# A Nanobody on a Helical Face of uL29, Residue by Residue

The most distinctive feature of this site is an arginine on a target helix, held by two acidic side chains of the binder and covered by one of its aromatic rings. The target is the large ribosomal subunit protein uL29 from Parachlamydia, and the binder is a nanobody, a single antibody domain that reaches its target mainly through three loops, CDR1 to CDR3.

Target sequence: MSKARELINQSLDELQASLSDKRKELYALVVAKKNTKKLEKPHRIPSLKKDIARLHTVIHAKTLQEQSQAV

Starting nanobody: QVQLVETGGGLVQPGGSLRLSCAASGFTISDYDFGWARQVPGKGLEWVSYIFYDGDTAYQDSVKGRFTISRDNAKSTVYLQMNSLKPEDTAVYYCATFYFDFLSGKVTSSWGQGTQVTVSS

The predicted pose of the binder on its target:
């Protein structure tokens, strides 16, 4: 799980890459759960969803900040 | 209808303290992330601090150690405690809230009206 303080210092490119990686992992876990009806790390899906939501918040905020600084 | 109202701004001397409040209405804040941004006239917006729905926080390096963001979900209020204020902290401070909808994949944001903080001798 990425800590919030680490996210605030990352670039938009780094944040988008992290989002892509976590979305891929979430998809893989959802597929694996469907196929076996068991999840060896049951806390991981809720944890990934929290990380994804946090990344979306920071990405949205940084986008607004960069737009406000464009001349 | 989502509404955010900032209070607590004012004039303070360098080294002083202020506590900003962001009162939220029209929704239950427990699932929402919040942030404080500031803007100096003629300059762009700058994010100062975030508090996420799970209580985790983040700070811009220039305010770390001096500012503390907190939330009280029962009172529907987010706070920014600002200590050791500097003239460079002079700005209009805005409270904003964010919501990510997993079904749509969209983030929405809502903003307060802003409160002026002036740090001057």
């Amino acid at each position: 799980m990425s800590k919030a303080r680490e996210l605030i210092n990352q670039s938009l490119d780094e944040l988008q890459a992290s989002l892509s990686d976590k979305r891929k992992e979430l998809y893989a876990l959802v597929v694996a759960k469907k196929n076996t009806k068991k999840l060896e790390k049951p806390h991981r899906i809720p944890s990934l969803k929290k990380d994804i939501a946090r990344l979306h918040t920071v990405i949205h905020a940084k986008t607004l900040q960069e737009q406000s600084q464009a001349v | 209808q989502v509404q955010l109202v900032e209070t607590g701004g004012g004039l303070v001397q360098p080294g002083g303290s202020l506590r900003l409040s962001c009162a939220a209405s029209g929704f239950t804040i427990s699932d929402y992330d919040f942030g404080w941004a500031r803007q100096v006239p003629g300059k762009g917006l700058e994010w100062v601090s975030y508090i996420f729905y799970d209580g985790d926080t983040a700070y811009q390096d220039s305010v770390k150690g001096r500012f503390t963001i907190s939330r009280d979900n029962a009172k529907s209020t987010v706070y920014l405690q600002m200590n050791s204020l500097k003239p460079e902290d002079t700005a209009v401070y805005y409270c904003a809230t964010f919501y990510f909808d997993f079904l749509s994949g969209k983030v929405t944001s809502s903003w307060g009206q802003g409160t002026q903080v002036t740090v001057s001798s």

Residues are numbered sequentially along each chain. All the structures and outcomes here are computed, with a model's interface score standing in for binding; nothing was measured.

The arginine is the target's Arg54. In the starting model, Asp54 and Asp56 of the binder's CDR2 both form salt bridges with it, and the binder's Phe52 lies against it. Beside it is the target's Thr57, which receives a hydrogen bond and packing from the binder's Asp33 in CDR1. Three CDR3 phenylalanines spread over the neighbouring surface: Phe98 on Thr57, His60 and Ala61, Phe100 on Ile52, Ala53 and His56, and Phe102 on Lys49 and Ile52. Each step below changes one binder residue in the working design, the best version so far.

Step 1. The mutation is aspartate in place of Phe52 in CDR2. The phenylalanine packs on the target's Ala4, Arg54, Thr57 and Val58. The variant is far inferior by the score, and the working design stays as it was. The model finds no placement it can trust, so there are no new contacts to read. A likely reason is that a small charged group cannot replace a broad nonpolar ring, even with an arginine nearby.

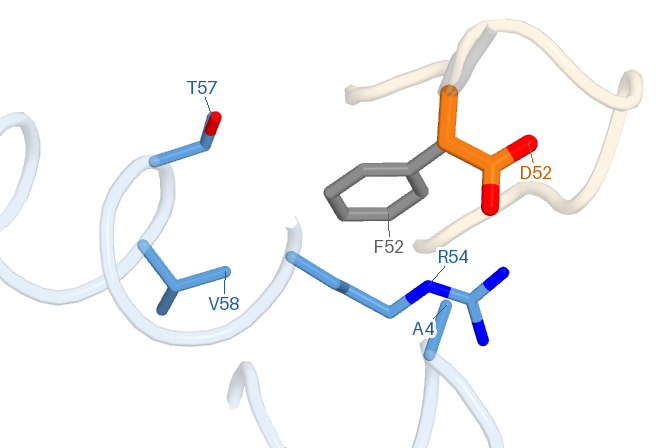
Aspartate in place of Phe52, laid onto the earlier design's pose, with the old side chain gray, the new one orange and the target's Ala4, Arg54, Thr57 and Val58 blue. Each close-up shows one of several predicted models, with close polar atoms joined by dashes; some don't hold up in repeat predictions, and the text doesn't count them.

Step 2. Here threonine stands in place of Phe98 in CDR3, whose ring rests on the target's Thr57, His60 and Ala61. In the prediction the variant comes out far behind, and the mutation is dropped. Again no reliable arrangement of the two proteins emerges. Threonine is smaller and more polar, and probably leaves much of this contact unfilled.

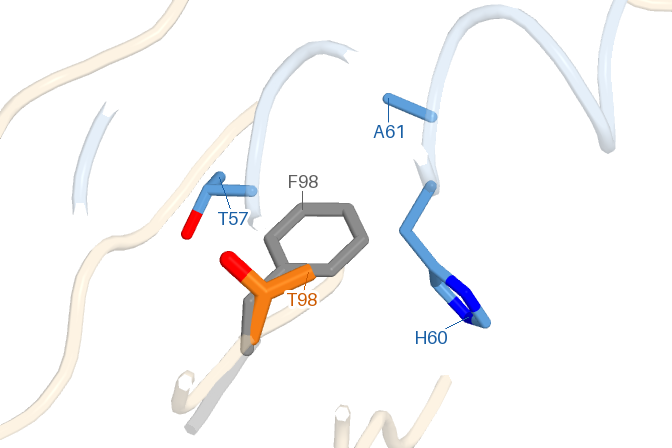
Threonine in place of Phe98, laid onto the earlier design's pose, with the target's Thr57, His60 and Ala61.

Step 3. Methionine in place of Phe102 changes another CDR3 ring, one that packs on the target's Lys49 and Ile52. By the score the variant is level with the working design, which is kept. Met102 still packs on Lys49 but no longer on Ile52. Methionine is also large and nonpolar, which may be why the exchange costs so little.

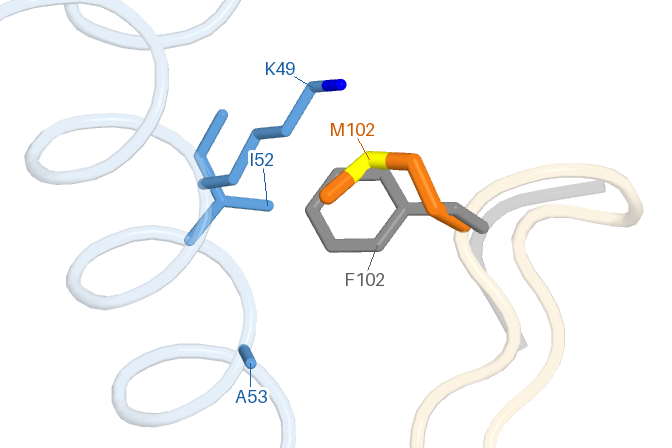
Methionine in place of Phe102, with the target's Lys49, Ile52 and Ala53.

Step 4. The mutation is glutamine in place of Phe52, the CDR2 residue that covers the target's Ala4, Arg54, Thr57 and Val58. It comes out far behind in the prediction, so Phe52 remains. The modelled complex has no dependable pose. Glutamine has length but is polar and lacks a ring, a poor match for a contact that seems to depend on nonpolar surface.

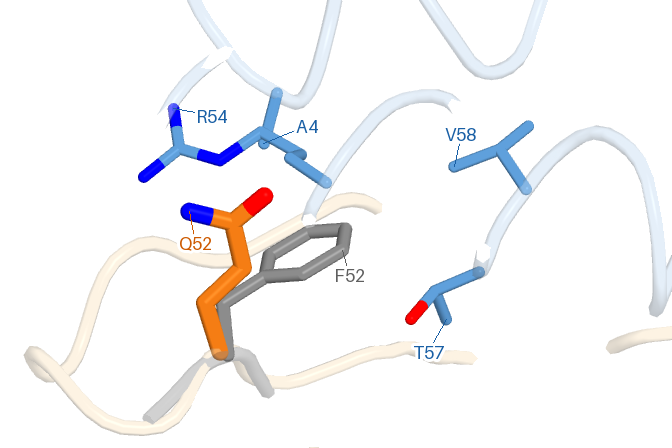
Glutamine in place of Phe52, laid onto the earlier design's pose, with the target's Ala4, Arg54, Thr57 and Val58.

Step 5. Arginine replaces Gly105 in CDR3, a residue that only grazes the target's His56. The score puts the variant on a par with the working design, and the mutation is not carried forward. Arg105 comes near the target's Arg23, a residue of the same charge, and the binder's Asp56 loses its packing on the target's Ala4. Like charges repel, so no benefit would be expected from this approach.

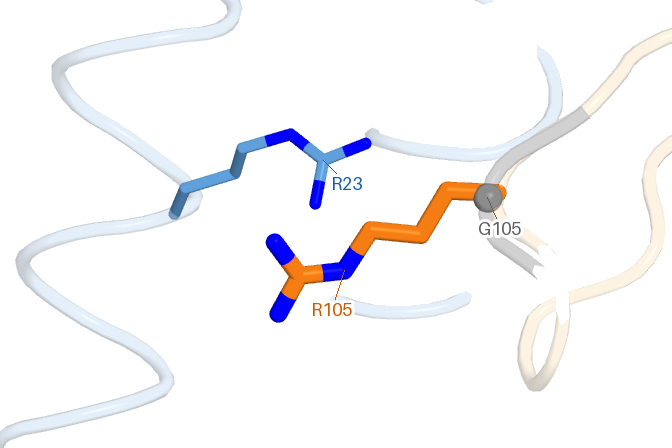
Arginine in place of Gly105, with the target's Arg23.

Step 6. At the same glycine, with its slight contact to the target's His56, the mutation is now glutamate in place of Gly105. The prediction shows no real difference, and the working design stands. Glu105 does form a salt bridge with the target's Arg23, while the binder's Asp56 loses its hydrogen bond to the backbone of Ala4. The new charge pair may be offset by that loss, though the contacts alone cannot settle it.

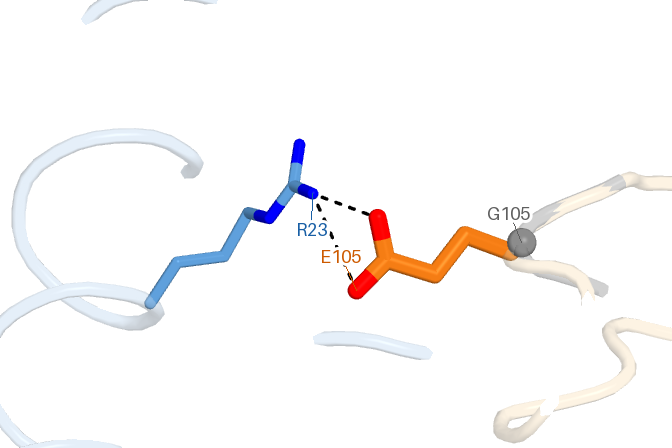
Glutamate in place of Gly105, with the target's Arg23.

Step 7. Tyrosine in place of Phe98 keeps an aromatic ring and adds a hydroxyl group. The original ring packs on the target's Thr57, His60 and Ala61. The variant is far inferior by the score and is set aside, with no pose the model can support. Since the ring is retained, the added polar group is the likely problem, perhaps because this contact has little room or use for it.

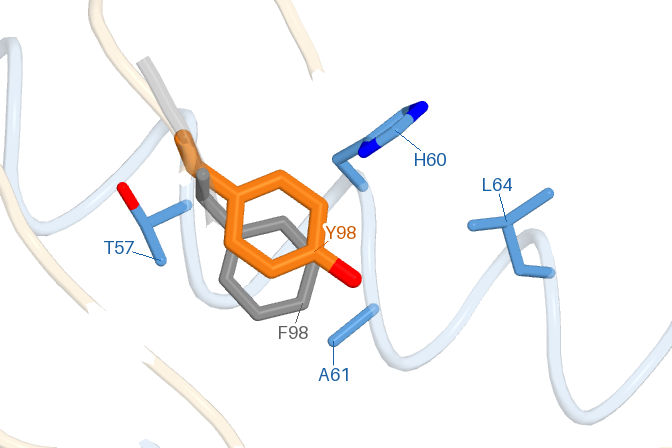
Tyrosine in place of Phe98, with the target's Thr57, His60, Ala61 and Leu64.

Step 8. The same exchange is made at another CDR3 position: tyrosine in place of Phe102, which packs on the target's Lys49 and Ile52. This time the variant and the working design are about equal in the prediction, and Phe102 is kept. Tyr102 holds its packing on Lys49 and gives up Ile52. A hydroxyl group seems to be tolerated here, beside a charged and water-loving lysine.

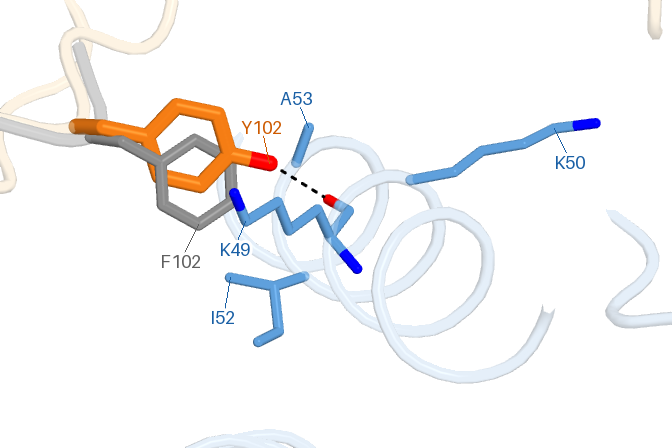
Tyrosine in place of Phe102, with the target's Lys49, Lys50, Ile52 and Ala53.

Step 9. The mutation is tyrosine in place of Asp54 in CDR2, one of the two aspartates that form salt bridges with the target's Arg54. The result lies far behind in the prediction, and the aspartate stays. No trustworthy pose is returned. Tyrosine carries no negative charge, so it cannot replace the salt bridge, which is the plainest explanation.

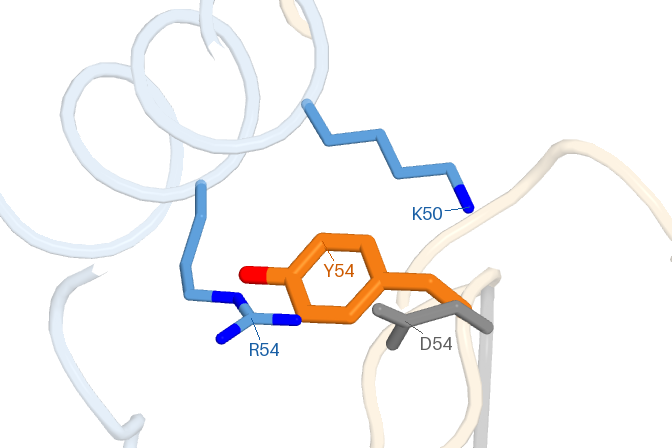
Tyrosine in place of Asp54, with the variant laid onto the earlier design's pose and the target's Lys50 and Arg54 drawn.

Step 10. Leucine in place of Val107 enlarges a CDR3 side chain that packs on the target's His56 and His60. The variant is superior by the score and becomes the working design. Leu107 touches the same two histidines. Elsewhere, the binder's Phe98 loses its packing on Ala61, Phe100 its packing on Ile52, and Ser109 its hydrogen bond to His60. The gain may come from leucine's larger nonpolar surface, although the list of contacts, which grows shorter, does not show it.

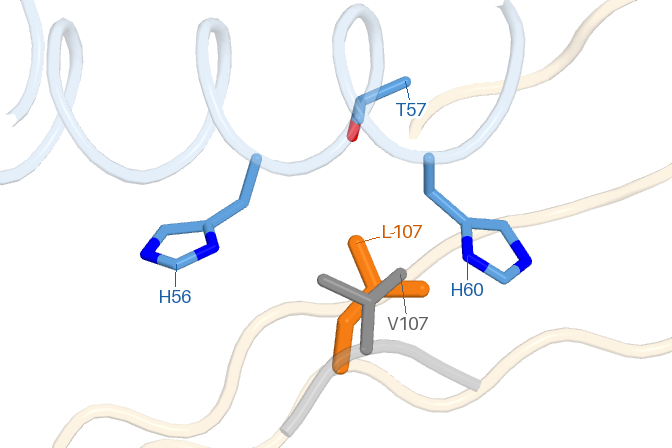
Leucine in place of Val107, with the target's His56, Thr57 and His60.

Step 11. Threonine now stands in place of Asp33 in CDR1, which hydrogen-bonds to the target's Thr57 and packs on it. The variant is far inferior by the score, and Asp33 is retained. Thr33 hardly meets Thr57, and the binder's Phe52 also loses its packing there. Phe102 gains packing on the target's Leu26 and Leu107 on Thr57, without rescuing the score. Threonine is shorter and uncharged, and probably cannot renew the lost hydrogen bond.

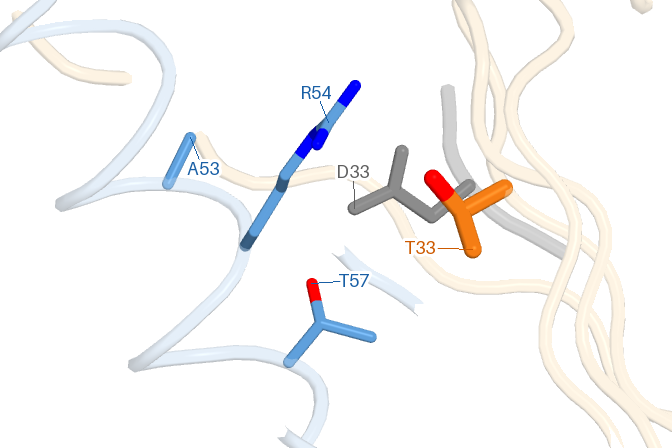
Threonine in place of Asp33, with the target's Ala53, Arg54 and Thr57.

Step 12. Glutamine in place of Phe52 returns, now in a working design that carries Leu107. Phe52 still packs on the target's Ala4, Arg54, Thr57 and Val58. The variant comes out far behind in the prediction, and the phenylalanine stays. Once more the model offers no convincing pose. The larger residue at 107 evidently does not compensate for a polar chain at 52.

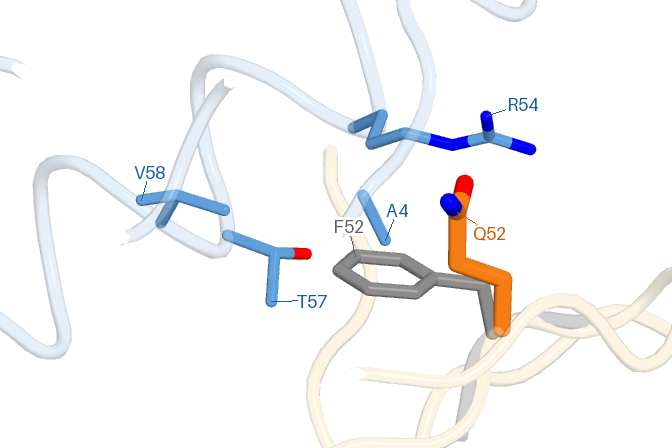
Glutamine in place of Phe52, laid onto the earlier design's pose, with the target's Ala4, Arg54, Thr57 and Val58.

Step 13. The mutation is lysine in place of Tyr53 in CDR2, whose ring packs on the target's Lys50. The variant comes out ahead in the prediction and is carried forward as the working design, together with Leu107. Lys53 has only a marginal contact with the target's Ala53. The contacts do not explain the gain, and a positive charge near Lys50 would not by itself be expected to help.

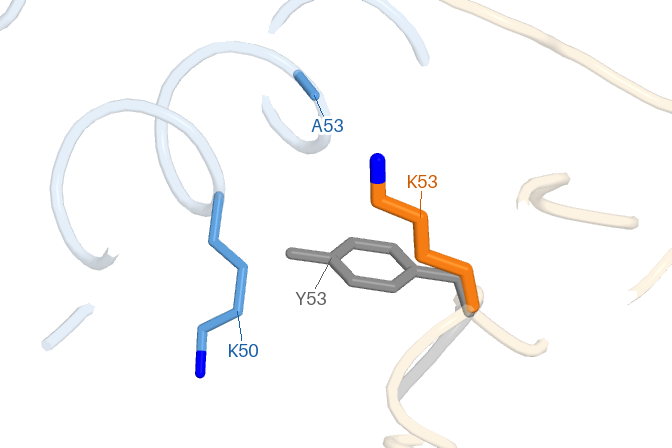
Lysine in place of Tyr53, with the target's Lys50 and Ala53.

Step 14. Lysine in place of Phe98 puts a charged chain where the ring now packs on the target's Thr57 and His60. By the score the variant is far inferior, and the working design is unchanged. The model gives no confident arrangement. A positive charge is a likely poor fit for a contact built on a nonpolar ring.

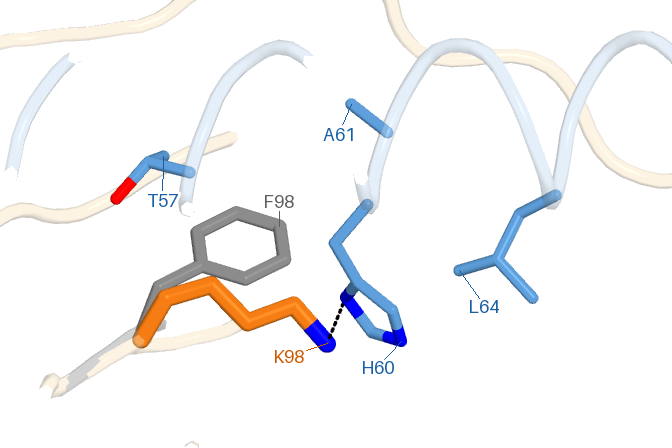
Lysine in place of Phe98, with the target's Thr57, His60, Ala61 and Leu64.

Step 15. Phenylalanine in place of Tyr59 removes one hydroxyl group from a CDR2 residue that makes only faint contact with the target's Ile8. The two versions are indistinguishable by the score, and Tyr59 is kept. Phe59 touches Ile8 just as lightly, which suggests that the hydroxyl contributes little to binding in the model.

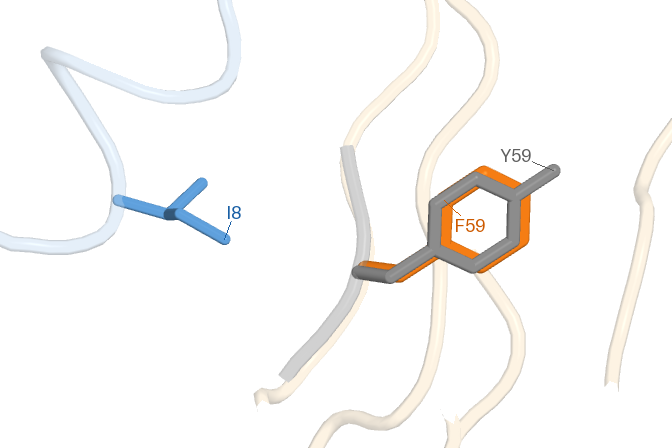
Phenylalanine in place of Tyr59, with the target's Ile8.

Step 16. Tryptophan in place of Phe52 offers a larger aromatic side chain against the target's Ala4, Arg54, Thr57 and Val58. The variant falls far behind in the prediction, and Phe52 stays. Trp52 packs only on Arg54 and Val58. The binder's Asp56 gains packing on Arg54 but loses both its packing on Ala4 and its hydrogen bond to that residue's backbone; Leu107 gains packing on Thr57 while Asp33 loses it. The extra bulk probably disturbs the neighbouring contacts.

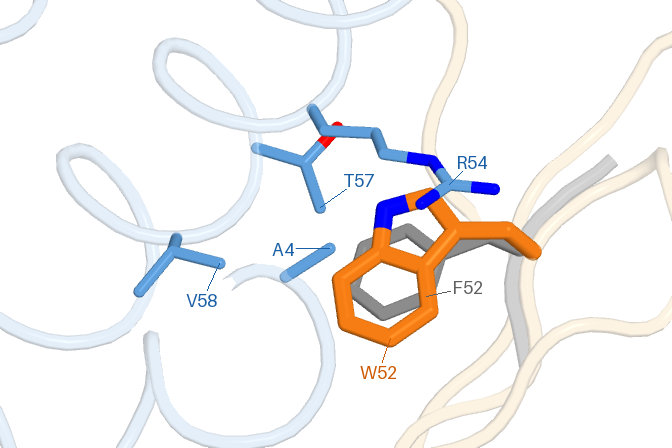
Tryptophan in place of Phe52, with the target's Ala4, Arg54, Thr57 and Val58.

Step 17. Valine in place of Leu107 reverses the change of step 10, now with Lys53 present. Leu107 packs on the target's His56 and His60. The variant is inferior by the score, and leucine is retained. Val107 still meets both histidines, the binder's Phe98 packs on Ala61, Phe100 on Ile52 and Asp56 on Arg54, but Asp56 loses its hydrogen bond to the backbone of Ala4. As in step 10, the larger nonpolar side chain is favored, even though the valine version has more packing contacts elsewhere.

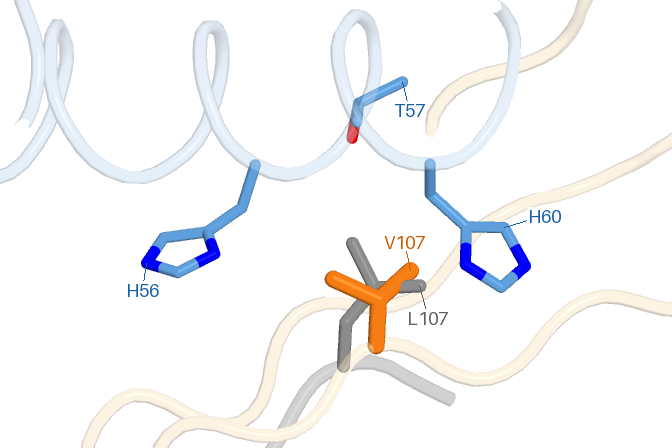
Valine in place of Leu107, with the target's His56, Thr57 and His60.

The best design is therefore the starting nanobody with Leu107 and Lys53. It is far superior by the score to the starting design, though its predicted interface is only moderately confident.

Final nanobody: QVQLVETGGGLVQPGGSLRLSCAASGFTISDYDFGWARQVPGKGLEWVSYIFKDGDTAYQDSVKGRFTISRDNAKSTVYLQMNSLKPEDTAVYYCATFYFDFLSGKLTSSWGQGTQVTVSS

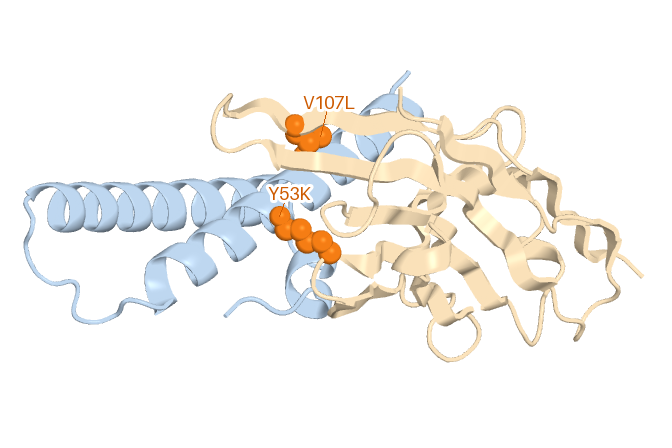
The whole final complex, with the target pale blue, the binder pale orange and the side chains that differ from the start shown as orange spheres.

What the predictions favor is a nonpolar, aromatic center framed by acidic side chains. At 52, phenylalanine is preferred to a charged, a polar and a larger aromatic residue alike. At 98, it is preferred to threonine, lysine and even tyrosine, so polar groups are best avoided there. Position 102 is more forgiving: methionine and tyrosine both score about as well as phenylalanine.

The target's Arg54 calls for negative charge. In the final model, the binder's Asp54 bridges to both Arg54 and Lys50, and Asp56 also bridges to Arg54. Tyrosine at 54 is strongly disfavored; 56 was never varied. Asp33 is worth keeping for its hydrogen bond to the target's Thr57, at least over threonine.

At 107, beside two histidines, leucine is favored over valine in both tests. Lysine at 53 is favored over tyrosine, for reasons the contacts leave open. Positions 59 and 105, at the margin of the interface, respond little to the changes tried, and a new salt bridge at 105 brings no predicted gain.

Other contacts, such as those of Trp47, Tyr50 and Ala58, and the backbone hydrogen bonds of Leu45 to the target's Ser68 and Gln69, were never tested, so their importance remains an assumption. The cautious course is to preserve the central rings and acids, and to look for improvement around them.